# Mutating a minibinder against an Actinomycetes ester cyclase

The target was an ester cyclase from Actinomycetes, possibly a single domain of it.

Target sequence: MAVVSDDERNKAVIRRVFDEFVNRGDFSVVDEIYRADVVDHQPLPGAPKGIPGVKYTIAGLRAGFPDLHVTIEDMSAHADHVVIHNTWRGTHLGEFLGLPPTGRAIEFTGVVVWRLTGGLIAERWGIGVDSNMLAVLGMKGLAPGARNGTRRNGTAKPPLSG

Starting minibinder: MTDEELRREMRELKEDYARNDPDDPLAQAIRDILREVASGDFDSESEESRELEKFIEYLKERRRR

This is the structural model for those sequences.
Amino acid sequence: MAVVSDDERNKAVIRRVFDEFVNRGDFSVVDEIYRADVVDHQPLPGAPKGIPGVKYTIAGLRAGFPDLHVTIEDMSAHADHVVIHNTWRGTHLGEFLGLPPTGRAIEFTGVVVWRLTGGLIAERWGIGVDSNMLAVLGMKGLAPGARNGTRRNGTAKPPLSG
Amino acid sequence: MTDEELRREMRELKEDYARNDPDDPLAQAIRDILREVASGDFDSESEESRELEKFIEYLKERRRR
């Protein structure tokens, strides 16, 4: 019998995160696909816990990068996990994490691990990716380049977060 | 833990998760993370390093089930 497996259901949920919420800005989707007590193990600075943190994070990214777009390059699912490898693209046209817009086009890849319970997102890990994002924005290691507002163009390779 | 220790533990976990299913998403995650951090300005005292250690502990605990 052709029954939608837990794997296929969970993959569909993760596709909605990017297709509807991140890429199109439909914030109401978050209340449909996330547990209220979701845990983000790699939160943006200042993000509250739970669903408010999820919304805070994407609102901040979309404000800093109004043309933000995320492509899922690979997705695999088994049991209660989904893992994606994705590419984030955008142009730094708004304030983000206190950094005034630089006008730089950014592109970074990352690995995001999701755990779901009952088809709802319970946990997220963005592992090894945040430092690449910070490096592209010139924020990695804060102290060396921060004195007197030094603005150095960073490397081309981006980090990731979810 | 040191960068060398983290990499070693991740490789061992990758093998463990891939043993039953080479397409296991957690094994895939480890492969991708190793690739992302391979060239290694990996600072063992960074917040990123601390978060990776937490993920490794999660994988170890899950493996024991």
């Amino acid at each position: 019998m052709a029954v939608v497996s837990d794997d296929e259901r969970n993959k569909a949920v993760i596709r909605r995160v990017f297709d509807e919420f991140v890429n199109r800005g439909d914030f109401s989707v978050v209340d449909e696909i996330y547990r209220a007590d979701v845990v983000d193990h790699q939160p943006l600075p200042g993000a509250p816990k739970g669903i408010p943190g999820v919304k805070y994070t994407i609102a901040g990214l979309r404000a800093g990068f109004p043309d933000l777009h995320v492509t899922i390059e690979d997705m695999s699912a088994h049991a209660d996990h989904v893992v994606i490898h994705n590419t984030w693209r955008g142009t730094h046209l708004g304030e983000f994490l206190g950094l005034p817009p630089t006008g730089r086009a950014i592109e970074f890849t990352g690995v995001v691990v999701w755990r779901l319970t009952g088809g709802l997102i319970a946990e997220r890990w963005g592992i090894g990716v945040d430092s690449n994002m910070l490096a592209v924005l010139g924020m990695k290691g804060l102290a060396p380049g921060a004195r007197n507002g030094t603005r150095r163009n960073g490397t081309a390779k981006p980090p990731l977060s979810g | 833990m040191t960068d060398e220790e983290l990499r070693r533990e991740m490789r061992e976990l990758k093998e463990d998760y891939a043993r039953n299913d080479p397409d296991d998403p957690l094994a895939q995650a480890i492969r991708d993370i190793l690739r992302e951090v391979a060239s290694g300005d990996f600072d063992s005292e960074s917040e990123e390093s601390r978060e990776l250690e937490k993920f490794i502990e999660y994988l170890k605990e899950r493996r024991r089930r």

All structures and changes in binding described here were computational predictions, and none was checked by experiment.

## Design 1: I33E, D41A, E51N

In the starting binder, I33 on helix 2 lay against target V111 and I127. Loop residue D41 grazed target K140, and E51 on helix 3 grazed target H41 and Q42. Predicted binding was weaker, and the complex could not be modelled reliably. Placing a charge against hydrophobic side chains was a plausible cost, though I33E was not tested alone.

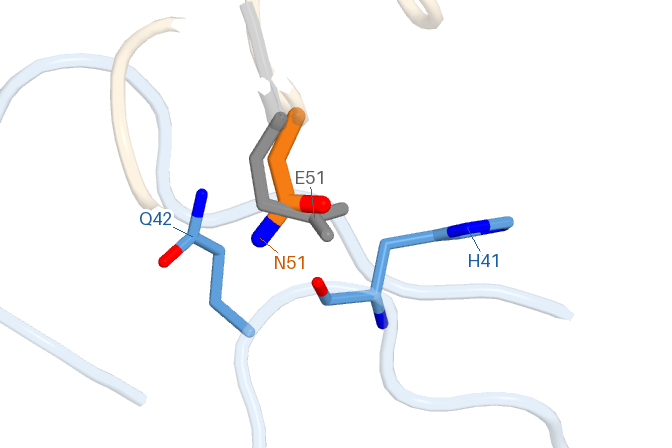
E51N overlaid on the earlier pose near target H41 and Q42, with the old side chain gray, the new one orange and target residues blue. Only one of the repeated predictions is pictured each time, with dashes for its possible hydrogen bonds; only those that persist from model to model count as bonds in the text.

## Design 2: P25M, L52F

Binder P25 on helix 2 nestled against target S76, A77, H78 and V83, while L52 on helix 3 touched target I127. Predicted affinity fell, and the starting design remained the current lead. No dependable pose emerged, so crowding by either larger side chain was only a guess.

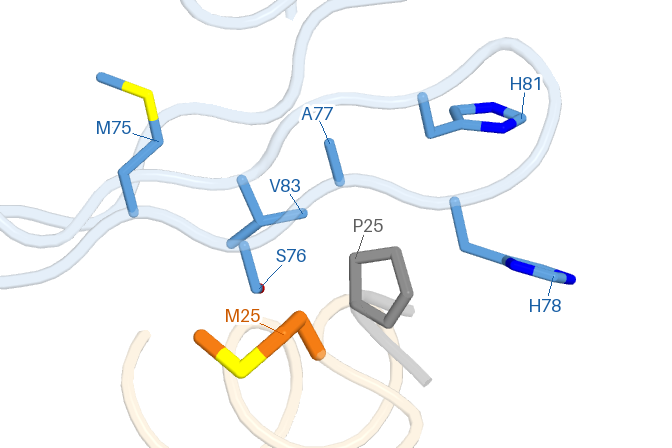
P25M overlaid on the earlier pose near target S76, A77, H78 and V83.

## Design 3: S46P, E48Y

On binder helix 3, S46 had no lasting target contact, and E48 hydrogen-bonded to target S131. Predicted binding was stronger, making this the current lead. The binder shifted, with Y48 against target I127 and G128 and P46 brushing target R147. Binder E51 and K54 gained hydrogen bonds to the backbone of target G128 and H41, respectively. An aromatic ring probably suited this nonpolar patch, although proline may also have helped by stiffening the start of the helix.

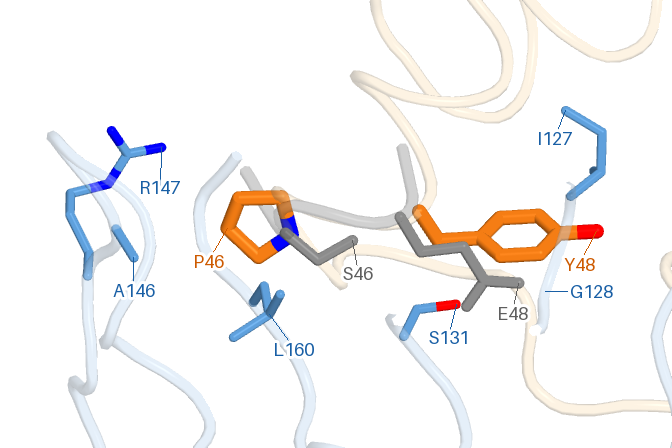
E48Y and S46P near target I127, G128, S131 and R147, with the old binder overlaid on the new pose.

## Design 4: F55I

Binder F55 on helix 3 rested against target V113, W125 and I127. This mutation alone was expected to reduce affinity sharply, and it left the binding mode uncertain. Isoleucine is also hydrophobic, so the patch probably needed the size and flat face of the ring.

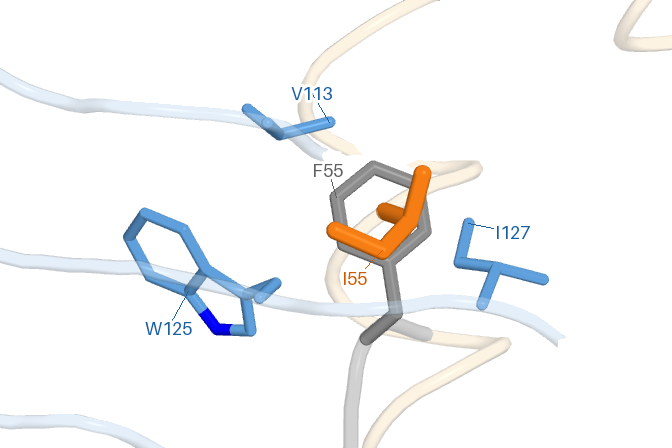
F55I beside target V113, W125 and I127.

## Design 5: E36K, E51R

Binder E36 on helix 2 hydrogen-bonded to target H85. Binder E51 touched target Q42 and hydrogen-bonded to S131 and the G128 backbone, close to the like charge of D130. The two charge reversals were predicted to be strongly deleterious, and no trustworthy pose was found. Losing glutamate's hydrogen-bond acceptors may have outweighed any relief of repulsion.

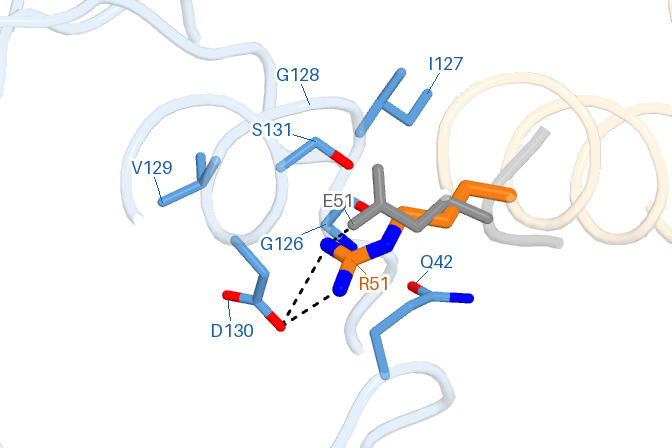
E51R near target Q42, G128, D130 and S131.

## Design 6: E36Q

This mutation changed only binder E36, the partner of target H85. Predicted affinity rose greatly, and the design became the current lead. Q36 lay against target I127 and hydrogen-bonded to its backbone. Binder D32 took over the bond to H85 and binder F42 met target S131, while binder I33 left target V111. A neutral amide can both donate and accept hydrogen bonds, and it is probably easier than a carboxylate to bury beside isoleucine.

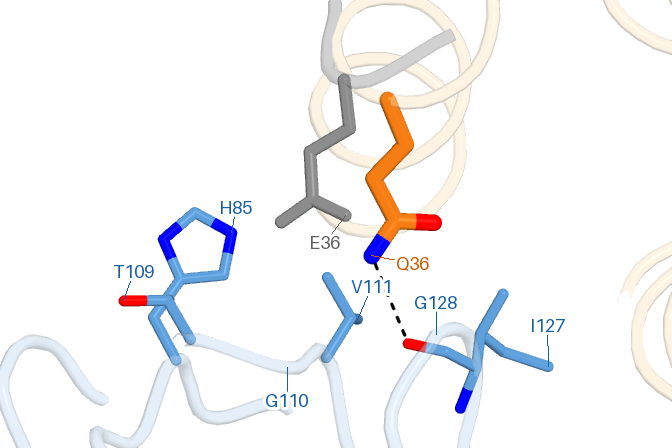
E36Q near target H85, V111, I127 and G128.

## Design 7: D32L, Q36V

On binder helix 2, D32 hydrogen-bonded to target H85, and Q36 to the target I127 backbone. Predicted binding was much weaker. The pose moved, with L32 meeting target V83 and V36 meeting H85 and V111. Binder R35 gained a salt bridge to target D74, but binder P25 lost much of its seat. Neither new side chain can form hydrogen bonds, which may have let the helix slip.

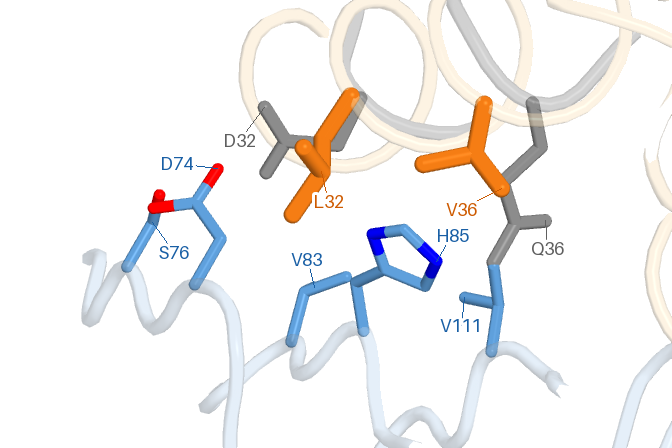
D32L and Q36V near target V83, H85 and V111, with the old binder overlaid on the new pose.

## Design 8: Y48T, E51W, Y58W

All three mutations lay on binder helix 3. Y48 covered target I127, G128 and S131, and E51 hydrogen-bonded to the target backbone at G128, D130 and S131. Y58 hydrogen-bonded to target H81 and touched W125. Predicted affinity fell steeply, with no credible pose. Lost ring contact, lost hydrogen bonds and tryptophan's bulk could each have contributed.

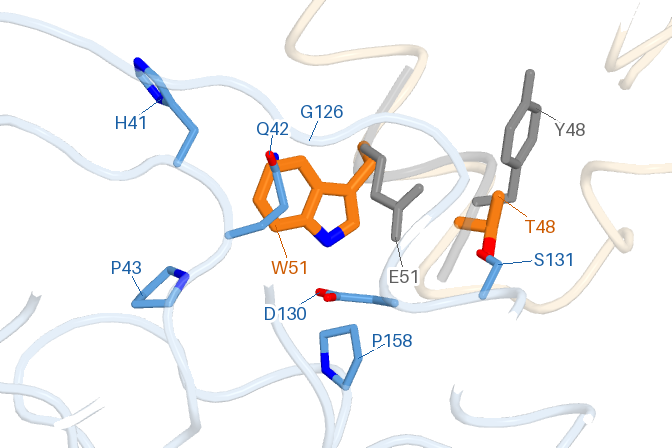
E51W and Y48T overlaid on the earlier pose near target H41, Q42, D130 and S131.

## Design 9: E47Q

Binder E47 on helix 3 leaned against target L134. The mutation was predicted to be deleterious and was not kept. Q47 added contact with target S131, but binder D32 lost target H85, and binder E51 lost its bond to the target D130 backbone. Those losses may have mattered, though the local contacts did not explain them.

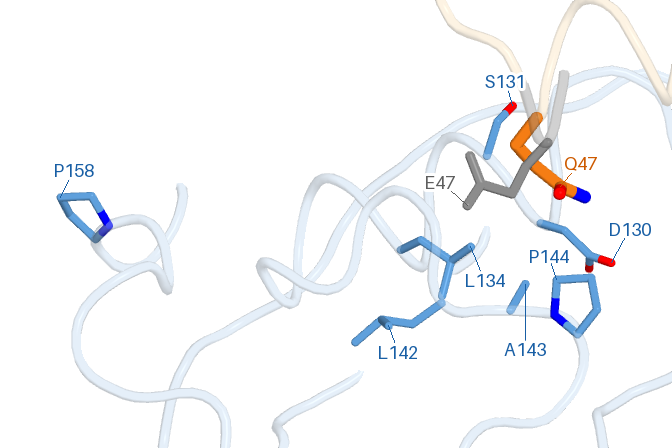
E47Q near target D130, S131 and L134.

## Design 10: D23R, S44G, E45D

Of these binder loop residues, D23 and S44 had no persistent target contact, and E45 touched target K140. The set was expected to enhance affinity and became the current lead. R23 reached target H78, while D45 formed a salt bridge with K140 and a hydrogen bond to target S131. G44 made no steady contact. The added contacts offered a likely reason, but no mutation could be credited individually.

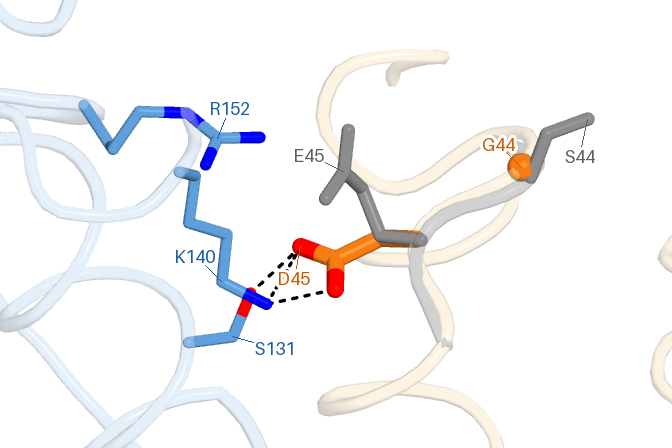
E45D and S44G near target S131, K140 and R152, with the old binder overlaid on the new pose.

## Design 11: D32L, E47Q

Binder D32 now only skimmed target V111, while binder E47 touched target S131, L134 and the like-charged D130. Predicted binding was stronger, and this became the current lead. L32 settled against target H85 and V111, and Q47 kept its neighbors without the charge. Binder Q28 gained a hydrogen bond to target D74, although binder D45 lost its bond to target S131.

Both mutations had appeared in weaker-binding models, so context seemed to matter. Here Q36 was retained, D32 had no hydrogen bond to lose, and neutralizing E47 plausibly eased repulsion.

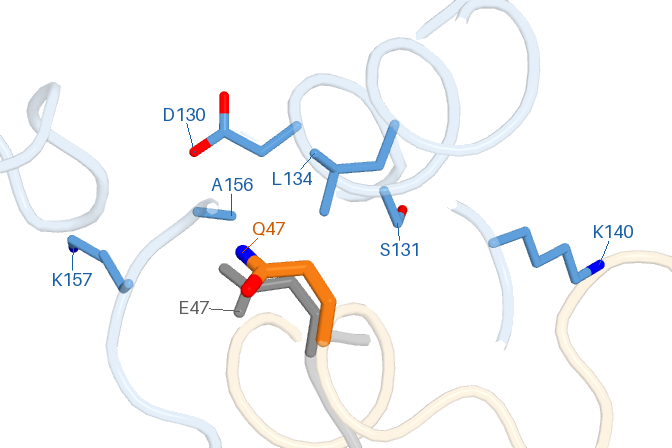
E47Q near target D130, S131, L134 and K140.

## Design 12: P25A, K54D, R62E

Binder P25 sat against target S76, A77, H78, H81 and V83. On binder helix 3, K54 hydrogen-bonded to the target H41 backbone, and R62 formed a salt bridge with target D80. The combination was predicted to be neutral, so the current lead stayed. A25 kept only A77 and H81, and E62 lost the bridge. New hydrogen bonds from D54 to target H41 and W125 may have compensated.

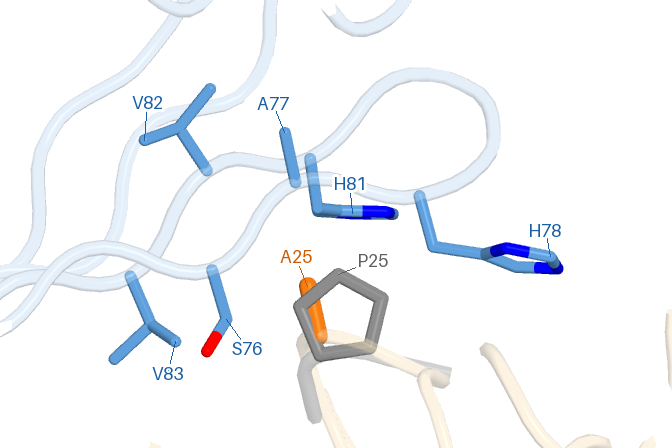
P25A beside target S76, A77, H78, H81 and V83.

## Design 13: P25A, Y58H

Binder P25 occupied the same seat, while binder Y58 touched target H81 and W125 and hydrogen-bonded to H81. Predicted affinity hardly changed, and the pair was not adopted. A25 again covered less surface, but H58 preserved the hydrogen bond and the W125 contact. A smaller polar ring apparently sufficed.

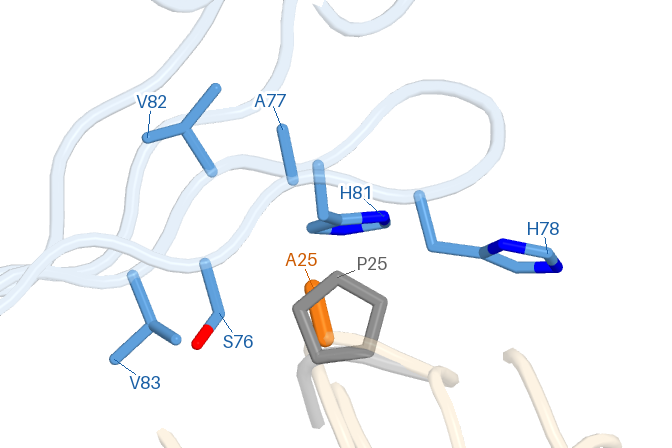
P25A near target S76, A77, H78 and V83.

## Design 14: R62E

Binder R62, paired with target D80 and touching H81, was now mutated alone. Predicted binding was essentially unchanged, and the current lead was retained. E62 lost the salt bridge and only brushed H81. The bridge apparently contributed little, perhaps because water competes well for charges near the end of a helix.

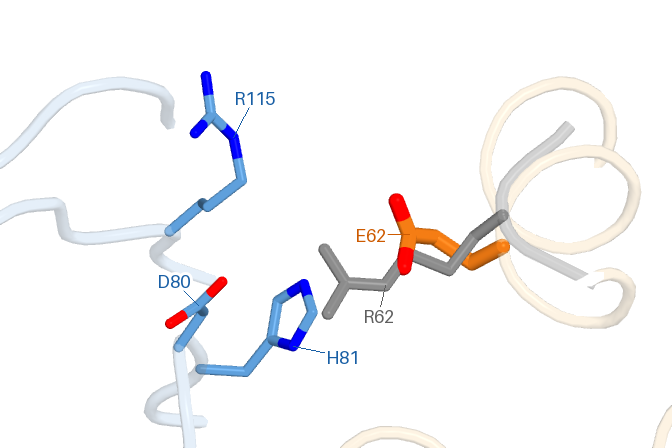
R62E near target D80, H81 and R115.

## Design 15: L32I, F42P

Binder L32 touched target H85 and V111, and binder loop residue F42 covered target G128, S131 and N132. These mutations were expected to reduce affinity. I32 kept the same partners, but P42 had no stable contact, and binder Q36 lost target I127. Removing the ring seemed the likelier cause, though it was not isolated.

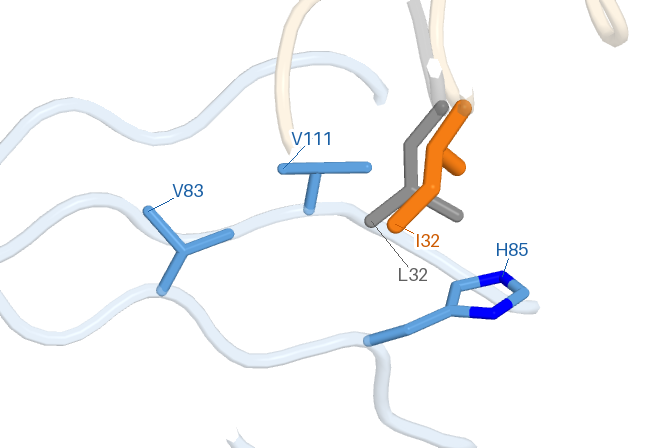
L32I near target V83, H85 and V111.

## Design 16: Q36R, Y48L

Binder Q36 hydrogen-bonded to the target I127 backbone, and binder Y48 lay over target I127 and G128. Predicted binding was far weaker. R36 bonded to target T109 and N132 instead, L48 kept only I127, and binder F42 lost target G128 and S131. The new bonds apparently could not replace the close fit around I127 and G128.

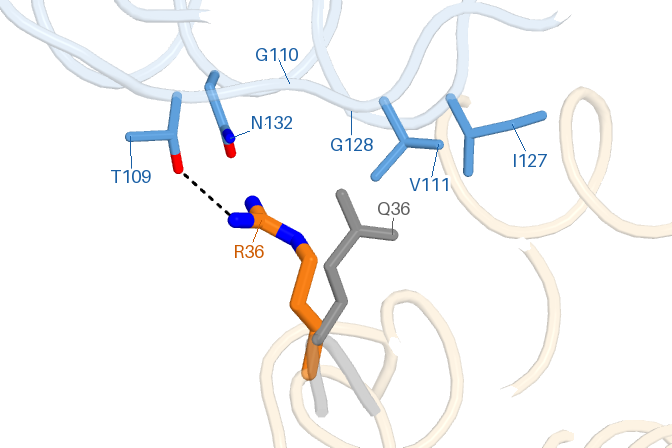
Q36R near target T109, I127, G128 and N132.

## Design 17: F42P, Q47F, Y48R

Binder F42 and Y48 both met target G128, while binder Q47 touched target D130, S131 and L134. Predicted affinity fell substantially. P42 made no lasting contact, F47 kept only L134, and R48 just grazed S131. Binder Q36 again lost target I127, suggesting that the original rings helped hold its hydrogen bond in place.

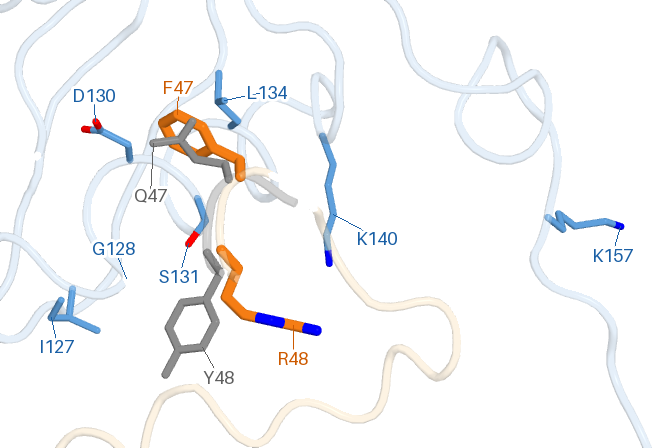
Q47F and Y48R near target I127, G128, S131 and L134.

## Design 18: S49T

Binder S49 on helix 3 had no consistent target contact. The mutation was predicted to be neutral and was not carried forward. T49 also stayed off the target, which probably explained the indifference, despite a salt bridge appearing between binder D45 and target K140.

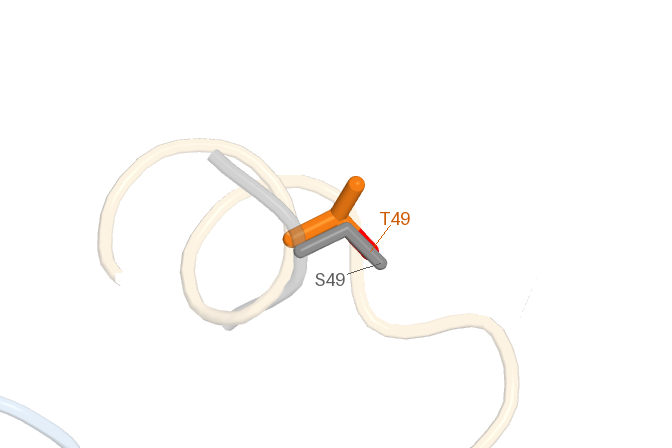
S49T, with no target residue close enough to be drawn.

## The final design

Design 11 was the best overall, carrying D23R, D32L, E36Q, S44G, E45D, S46P, E47Q and E48Y. Its interface was modelled with confidence, and its predicted binding was much stronger than that of the starting binder.

Final sequence: MTDEELRREMRELKEDYARNDPRDPLAQAIRLILRQVASGDFDGDPQYSRELEKFIEYLKERRRR

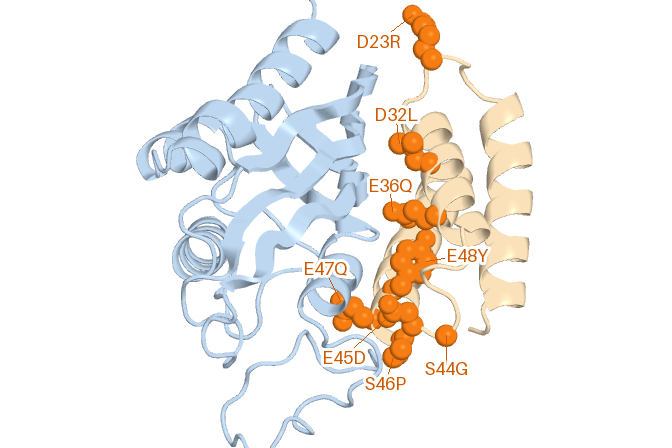
The final complex, with the target pale blue, the binder pale orange and side chains that differ from the start as orange spheres.

## What this target wants from a binder

The predictions favored a hydrophobic center around target I127. The clearest single-mutation evidence supported an aromatic ring at binder position 55, against target V113, W125 and I127, and a neutral amide at position 36, bonded to the I127 backbone. Combined mutations supported aromatic rings at binder 42 and 48 over target G128, and aliphatic side chains at 32 and 33.

Near target D130 and S131, the models favored keeping binder E51 with its hydrogen bonds, while neutral Q47 was preferred only alongside L32 in the later background. The edge near target H78, D80 and H81 was more forgiving, accepting a small residue at binder 25, tyrosine or histidine at 58, and either charge at 62.

The predictions argued against replacing the rings at binder 42, 48 and 55 with nonaromatic residues, or giving up the amide at 36. Designs with a charge at 33, or with E51 replaced, also fared poorly, although other mutations always accompanied those changes.